# Reading a nanobody interface with BetI, mutant by mutant

The target was BetI, a helix-turn-helix transcriptional regulator from Mycobacteriales. The site was a helical surface where small and branched nonpolar residues sit among charged and polar ones.

Target sequence: MGRGWRRGCAGAVILGTMRSKQKILDATLGLIAEGGFEDVTIAAVARAAGVTRQTVYSIFSTREDMISEAMVGLVVDVIGGIRENADRAETPSEFVVEMIVAARNVVRSEPVLNSLLRSGNANPLFDPDVVDRAEPVARQFLDGYIERNPQFDSTRFEGIERVLIRVALSVILFDDAQIRDDDGLRSYLRRWLIPLLF

Starting nanobody: EVQLLESGGGEVQPGGSLRLSCAASGFNLTYSVMSWYRQAPGKQREWVSVIITDSLAFYAESVKGRFTISRDNAKNTLYLQMSSLRAEDTAVYYCARLEMERGLLWPSSWGQGTLVTVKP

Predicted complex (target, then binder):
Amino acid sequence: MGRGWRRGCAGAVILGTMRSKQKILDATLGLIAEGGFEDVTIAAVARAAGVTRQTVYSIFSTREDMISEAMVGLVVDVIGGIRENADRAETPSEFVVEMIVAARNVVRSEPVLNSLLRSGNANPLFDPDVVDRAEPVARQFLDGYIERNPQFDSTRFEGIERVLIRVALSVILFDDAQIRDDDGLRSYLRRWLIPLLF
Amino acid sequence: EVQLLESGGGEVQPGGSLRLSCAASGFNLTYSVMSWYRQAPGKQREWVSVIITDSLAFYAESVKGRFTISRDNAKNTLYLQMSSLRAEDTAVYYCARLEMERGLLWPSSWGQGTLVTVKP
């Protein structure tokens, strides 16, 4: 494995492909946000990204692979945004509160997720396996917080993942005047959820 | 230093199964986005699968339902369970660590690859 080859040739090719790939994936997400998955075509994405259809095909084998890679990037950004906001919490109970608040805010503010929630059939929150799929994500958030804050008793976080997910889904899906803003939701969670867990 | 070492490749009959492994060192696999790519002879390297968390994974359409990505965080090892293998799955398979840059995940580290051959 030659160092000179990687630095000279492979590095330049990777950077060029990365810029085009970024434009294509951003355009894909924009089209999903405007009109859902059905509006995403190779031609429309190429036009929106300012690249040729040949460039799109050189990077993605199929439309479906392009959409999947765009959605993967979105999911990673969403998870990272929730973590960044919740990690500011000074106690484990406040971390739980802020994690749920951040999750709702991401769903409210993300154009792709808003488009999917409006579509009904494609709403990912109505997937019958959503709790099972979200459980490892919730566990990773909780374990990450304890790892960064080892002074706290980790046993308080054991077994709470599914309750957190069910409460998060409920407040995301079913708006109410008492919880509509973030401070209302914080008060609600502190009053009703936190005493059950802590 | 980040290192990725693939193993488990070999020859298999159509419809057969293989499990690829990727041993990681120099970073904690638990907090990384990990992926498998493959490169068939004469073709460009193409994405196969990505794992974001232990059960949140995505797959290329050509392998969906046949391949399963997973990891063992205690062993710091990534896996690709391949079943119902077809001739078109013949390729060198690469493990990659992905990093986020402006909403795009890019391979920041690669393994050396492991060859999978599906014989007629």

All structures and binding outcomes here came from computation, and none was measured. Residues are numbered sequentially along each chain, not by an antibody scheme. Every change was in the nanobody, and each mutant was built on and compared with the current lead, initially the starting sequence.

## 1. Met100Ser/Leu105Ile

In CDR3, Met100 lay against target Gly73 and Val76, and Leu105 also touched Val76. Predicted binding was essentially unchanged, so the starting design stayed. Ser100 only grazed the target, while Ile105 covered its Val72, Gly73 and Val76, possibly making up for the lost methionine.

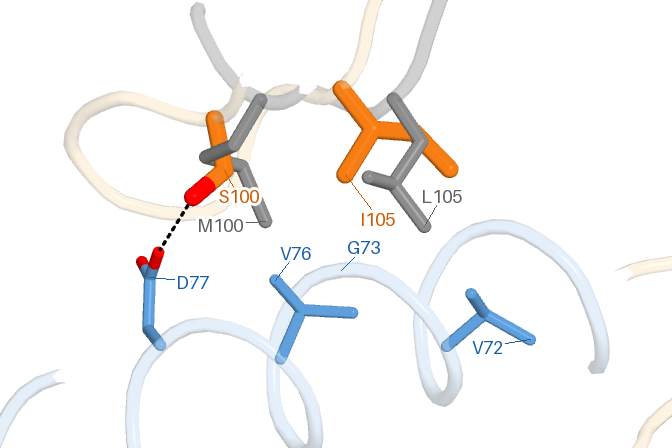
Leu105Ile and Met100Ser, with old side chains in gray, new ones in orange, and target Val72, Gly73, Val76 and Asp77 in blue. In every panel, a dashed line is a polar contact in that particular model; some don't hold up in repeat predictions, and the text doesn't count them.

## 2. Trp106Asp

Trp106 in CDR3 rested on target Met18. The change was predicted to improve binding, and this mutant became the current lead. Asp106 made no lasting contact, the nanobody shifted, and its Met100 left target Gly73. The contacts did not explain the gain.

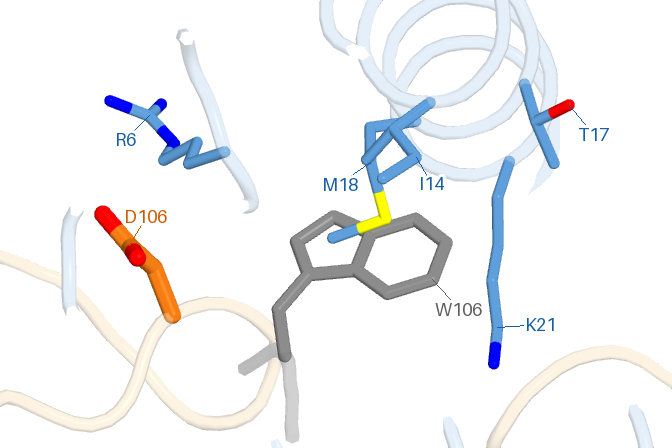
Trp106Asp beside target Ile14, Thr17, Met18 and Lys21.

## 3. Val33Phe/Ala57Thr/Asp106Asn

In the current lead, Val33 (CDR1), Ala57 (CDR2) and Asp106 (CDR3) all lacked stable target contacts. Together the changes were predicted to strengthen binding, and all were kept.

In a shifted pose, Phe33 settled against target Ile79, Gly80 and Arg83. Thr57 found no partner, and Asn106 only brushed target Ala12 and Leu15. A glycine leaves room on a helix for a ring, making Phe33 a plausible contributor, though this mutant did not isolate it.

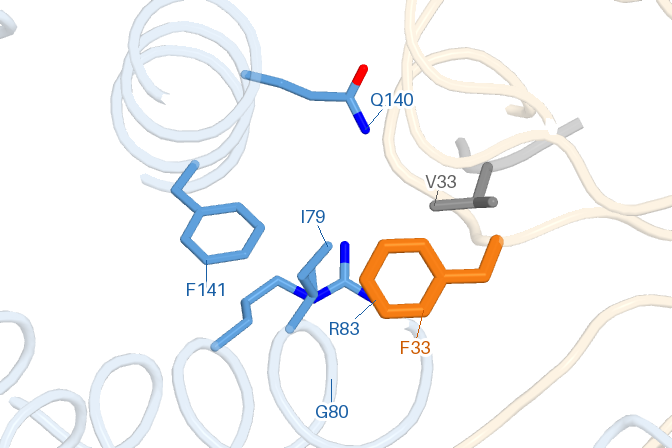
Val33Phe with target Ile79, Gly80, Arg83, Gln140 and Phe141.

## 4. Thr30Gly

Thr30 in CDR1 made only glancing contact with target Gln140. Glycine was predicted to weaken binding greatly and was dropped. No reliable pose emerged. So slight a contact hardly explained the loss, although added loop flexibility may have mattered in this background.

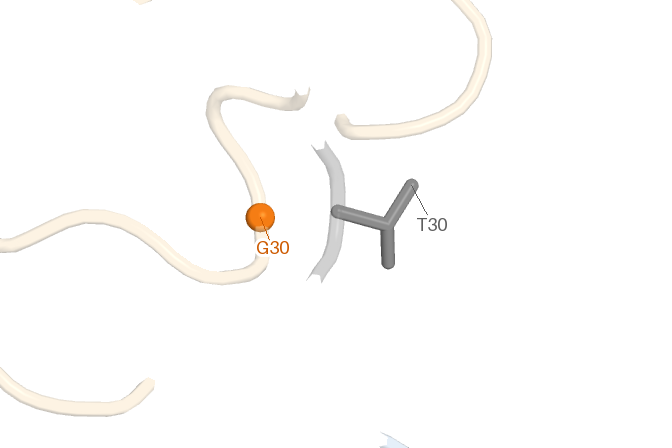
Thr30Gly, with no target residue near enough to be drawn.

## 5. Asn28Arg/Phe33Asn/Met100Leu

Asn28 in CDR1 hydrogen-bonded to target Glu147, Phe33 covered target Ile79, Gly80 and Arg83, and Met100 touched target Gly80 and Glu84. The combination was predicted to impair binding severely, leaving the current lead in place.

Arg28 formed a salt bridge with Glu147, but Asn33 and Leu100 moved onto target Val76, and the nanobody lost backbone hydrogen bonds to target Arg83 and Gln140. Removing the ring may have unseated it, though the changes could not be separated.

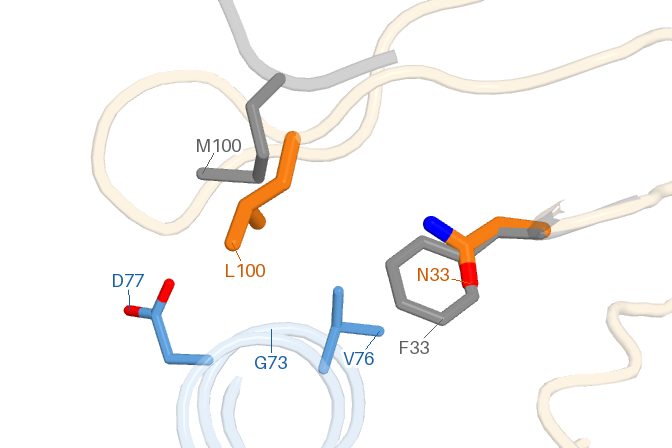
Met100Leu and Phe33Asn near target Gly73, Val76 and Asp77, with the old binder laid onto the new pose.

## 6. Ile52Pro/Leu104Val

Ile52 in CDR2 sat against target Val76 and Ile79, and its backbone hydrogen-bonded to Gln140. Leu104 in CDR3 touched target Trp5, Ala12 and Asp77. This pair was predicted to weaken binding and was not kept.

Both replacements merely skimmed the target, and framework Arg71 lost its hydrogen bond to target Gln140. Both have less reach, and proline also constrains the backbone, so either could have been responsible.

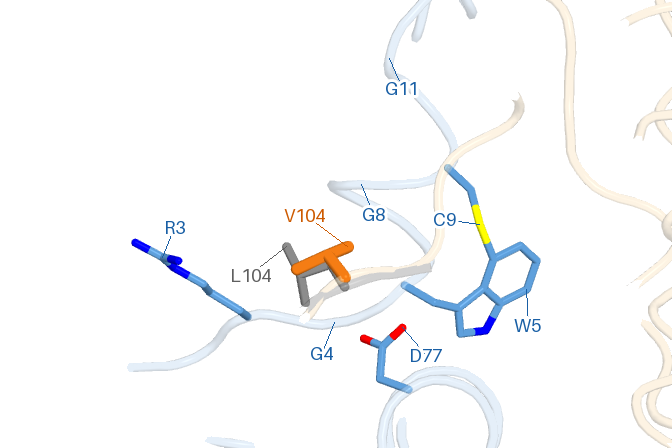
Leu104Val with target residues including Gly4, Trp5 and Asp77.

## 7. Tyr31Lys

Tyr31 in CDR1 lay across target Asp143, Gly144 and Glu147, with a backbone hydrogen bond to target Arg83. Lysine was predicted to impair binding, so tyrosine stayed.

Lys31 kept the backbone bond and the Glu147 contact but no longer covered Asp143 or Gly144. Despite its acidic residues, this patch apparently preferred a flat ring to a positive charge.

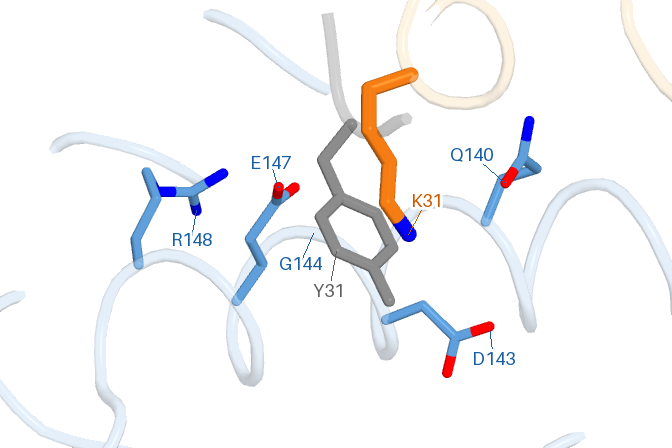
Tyr31Lys beside target Asp143, Gly144, Glu147 and Arg148.

## 8. Asn28Lys/Asp54His/Leu104Ser

Asn28 hydrogen-bonded to target Glu147, Asp54 in CDR2 had no regular partner, and Leu104 touched target Trp5, Ala12 and Asp77. The changes were predicted to weaken binding sharply and were discarded. The complex could not be modelled with confidence, so the cause remained unclear.

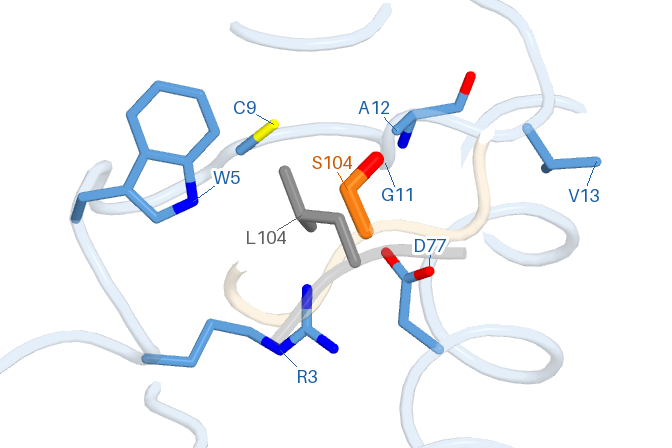
Leu104Ser near target Trp5, Ala12 and Asp77, with the mutant laid onto the earlier design's pose.

## 9. Ile52Ser

Ile52 contacted target Val76 and Ile79 and made a backbone hydrogen bond to Gln140. Serine was predicted to impair binding heavily, and the current lead stood.

There was no dependable pose to inspect. Serine can make the same backbone bonds as isoleucine, so the likelier problem was the loss of nonpolar bulk, which also fitted the earlier proline result.

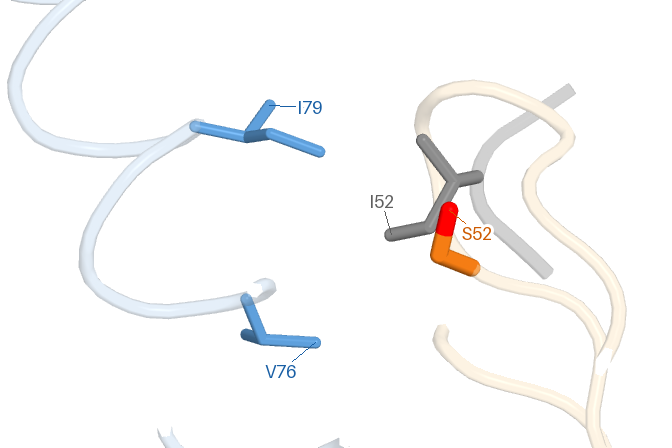
Ile52Ser with target Val76 and Ile79.

## 10. Tyr31Phe/Asp54Ser

Tyr31 covered target Asp143, Gly144 and Glu147, while Asp54 had no lasting contact. The pair was predicted to leave binding about the same and was not adopted.

Phe31 reproduced the tyrosine's contacts, and Ser54 remained unengaged. Neither the hydroxyl at 31 nor the charge at 54 seemed important.

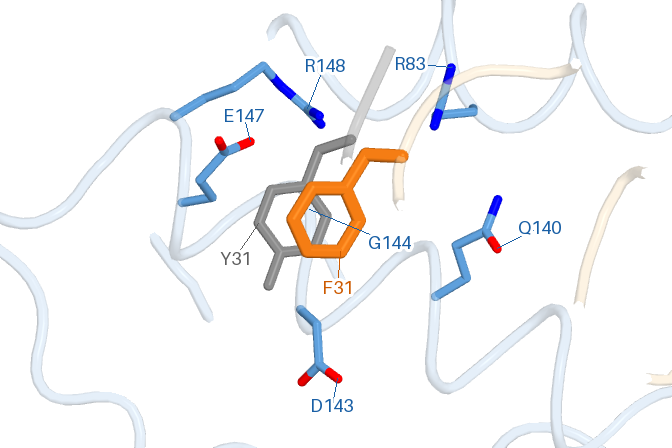
Tyr31Phe among target Arg83, Asp143, Gly144 and Glu147.

## 11. Phe33Arg

Phe33 rested on target Ile79, Gly80 and Arg83. Arginine was predicted to weaken binding substantially, so phenylalanine remained.

Arg33 hydrogen-bonded to the backbone of target Val76 but gave up the ring's packing, and the nanobody's Asn28 and Arg71 lost their hydrogen bonds. A flexible cation probably suited this spot poorly, especially with target Arg83 nearby.

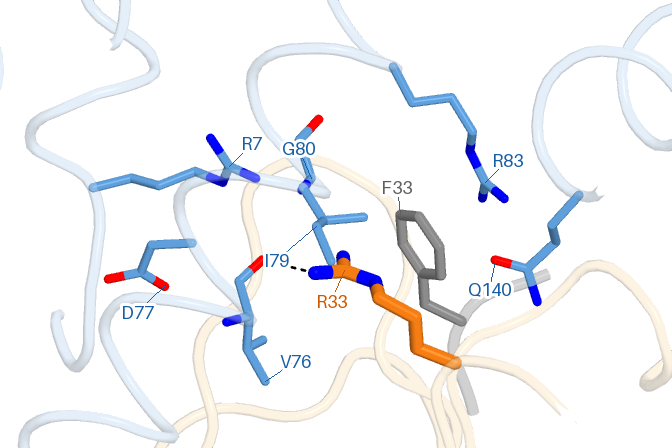
Phe33Arg near target Val76, Ile79, Gly80 and Arg83.

## 12. Ser55Ile

Ser55 in CDR2 lightly touched target Pro136. The change was predicted to impair binding greatly and was rejected.

Ile55 packed more fully against Pro136, so the contacts alone did not explain the result. The pose shifted, perhaps because a branched side chain was too bulky here.

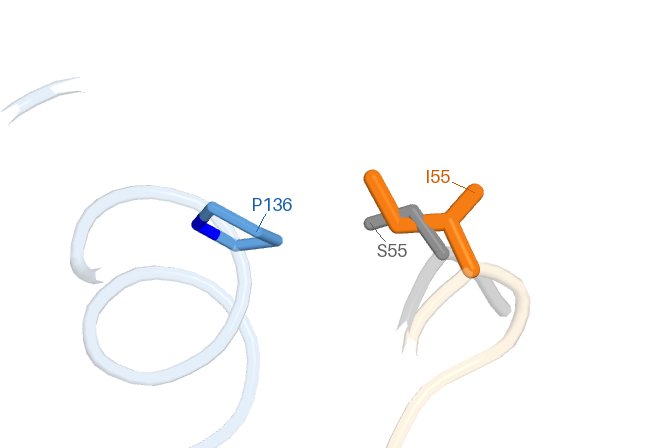
Ser55Ile next to target Pro136.

## 13. Thr30Gly/Gly103Ala

Thr30 grazed target Gln140, and Gly103 in CDR3 grazed target Asp77. Predicted to strengthen binding, this pair gave the new current lead.

In the shifted pose, the backbones of Ala103 and Arg102 both hydrogen-bonded to target Asp77, and Arg102 gained a salt bridge with target Asp26. Gly30 still only brushed Gln140. Because Thr30Gly alone had fared badly on the same lead, Ala103 appeared to make the difference, perhaps by steadying CDR3. Whether Gly30 helped alongside it was not tested.

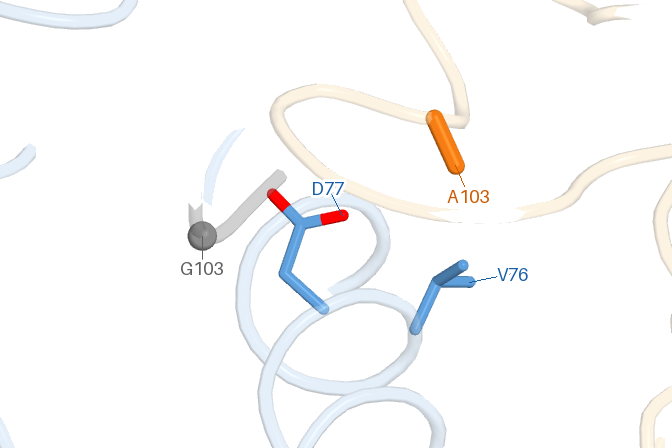
Gly103Ala near target Val76 and Asp77, with the old binder laid onto the new pose.

## 14. Met100Gly

By now Met100 made only marginal contact with target Asp77. Glycine was predicted to improve binding and was carried forward.

The Gly100 backbone hydrogen-bonded to target Glu84, and the nanobody's Leu98 gained contact with target Val76. Removing an underused side chain probably let the main chain approach the helix. Serine had brought no net gain here, but in another pose and with a second change.

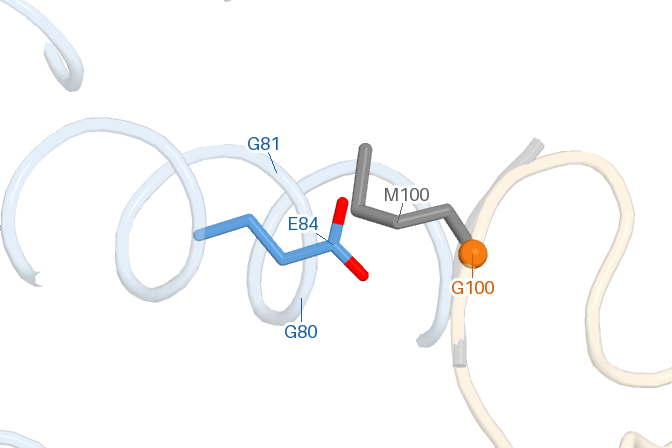
Met100Gly with target Gly80, Gly81 and Glu84.

## 15. Arg102Asn

Arg102 in CDR3 touched target Gln22, formed a salt bridge with Asp26 and bonded through its backbone to Asp77. Predicted binding hardly moved, and arginine was retained.

Asn102 kept only the backbone bond. The salt bridge therefore seemed to add little, as is common when water competes for surface charges.

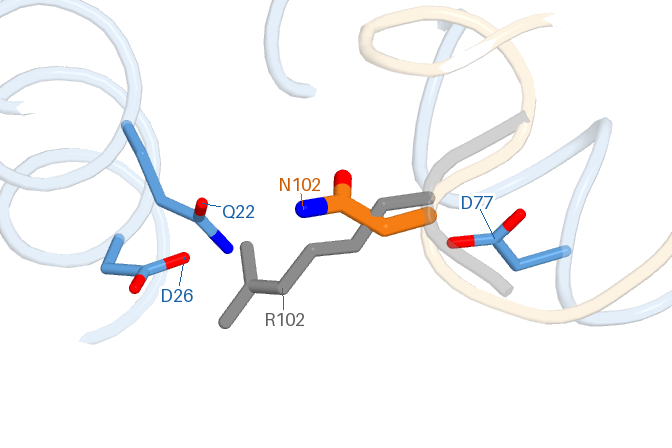
Arg102Asn beside target Gln22, Asp26 and Asp77.

## 16. Tyr31Phe

Tyr31 still covered target Asp143, Gly144 and Glu147 and made its backbone bond to Arg83. On its own, this change was predicted to be roughly neutral for binding, and the current lead stayed. Phe31 preserved all those contacts, again suggesting that the ring mattered more than the hydroxyl.

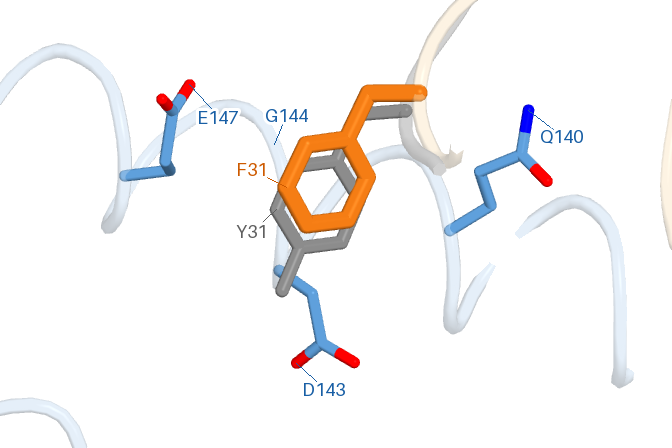
Tyr31Phe with target Gln140, Asp143, Gly144 and Glu147.

## 17. Tyr31Ala/Arg102Tyr/Ala103Gly

Tyr31 lay on the patch around target Gly144, Arg102 engaged target Gln22, Asp26 and Asp77, and Ala103 also bonded to Asp77. The set was predicted to weaken binding and was not kept.

Ala31 retained only its backbone bond to target Arg83, Tyr102 had no stable contact, and Gly103 lost the Asp77 bond. The nanobody's Gly100 also lost its bond to target Glu84. With both CDR1 and CDR3 affected, no single change could be blamed.

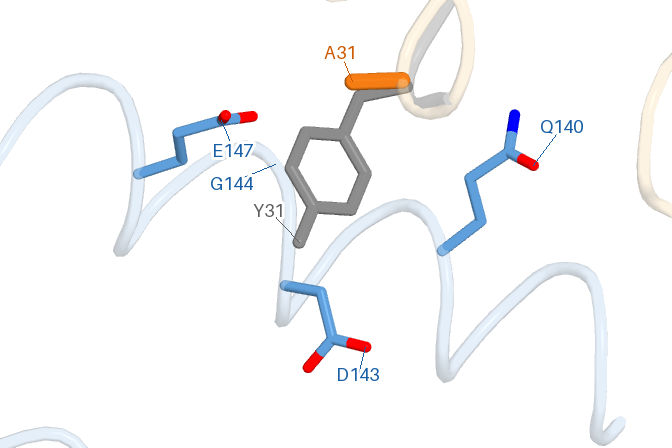
Tyr31Ala near target Gln140, Asp143, Gly144 and Glu147.

## 18. Leu105Ser

Leu105 in CDR3 leaned on target Lys21 and Gln22. Serine was predicted to make little difference to binding, so leucine stayed. Ser105 hydrogen-bonded to Gln22, apparently a fair exchange for packing on this polar patch.

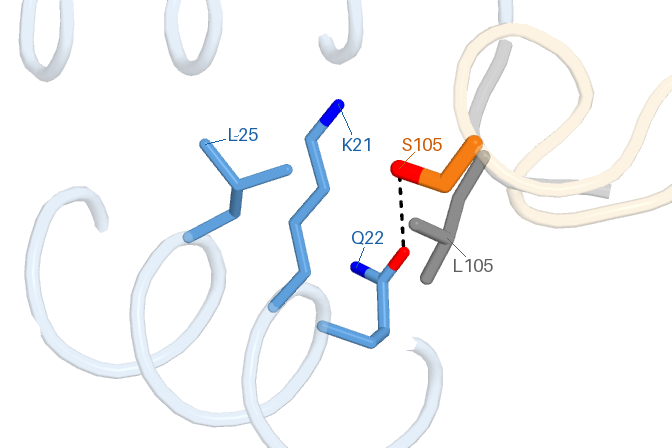
Leu105Ser beside target Lys21, Gln22 and Leu25.

## The best design and what BetI wants

Mutant 14 was the best overall, differing from the start by Thr30Gly/Val33Phe/Ala57Thr/Met100Gly/Gly103Ala/Trp106Asn. It was predicted to bind far better than the starting nanobody, with a confidently modelled interface.

Final sequence: EVQLLESGGGEVQPGGSLRLSCAASGFNLGYSFMSWYRQAPGKQREWVSVIITDSLTFYAESVKGRFTISRDNAKNTLYLQMSSLRAEDTAVYYCARLEGERALLNPSSWGQGTLVTVKP

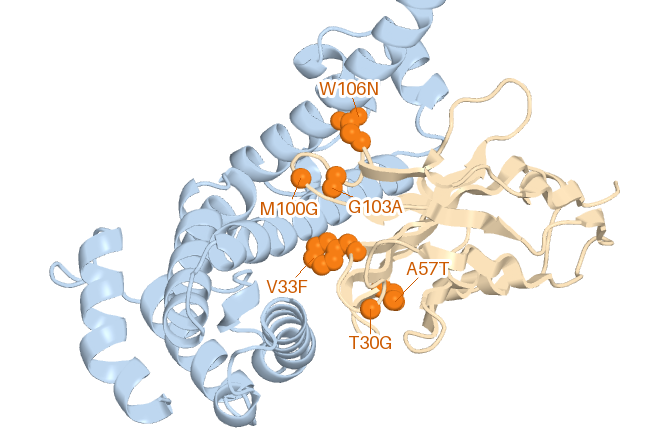
The whole final complex, with the target in pale blue, the binder in pale orange and side chains that differ from the start as orange spheres.

The predictions favored a binder that lays rings over the target's helical glycines: phenylalanine at 33 against Ile79, Gly80 and Arg83, and tyrosine or phenylalanine at 31 against Asp143, Gly144 and Glu147. They also favored isoleucine at 52, on target Val76 and Ile79, and a small residue at 55, beside target Pro136. The binder's Trp47 and Phe58 covered the area around target Val72, but were never varied.

In CDR3, the predictions favored glycine at 100 and alanine at 103, with backbone hydrogen bonds to target Glu84 and Asp77. Binder positions 102 and 105 were more forgiving, accepting asparagine and serine respectively.

They argued against lysine at 31, arginine at 33, serine at 52, isoleucine at 55, and glycine at 30 without Ala103. Although the site carries many acidic residues, close packing and backbone hydrogen bonds appeared to count for more than added positive charge.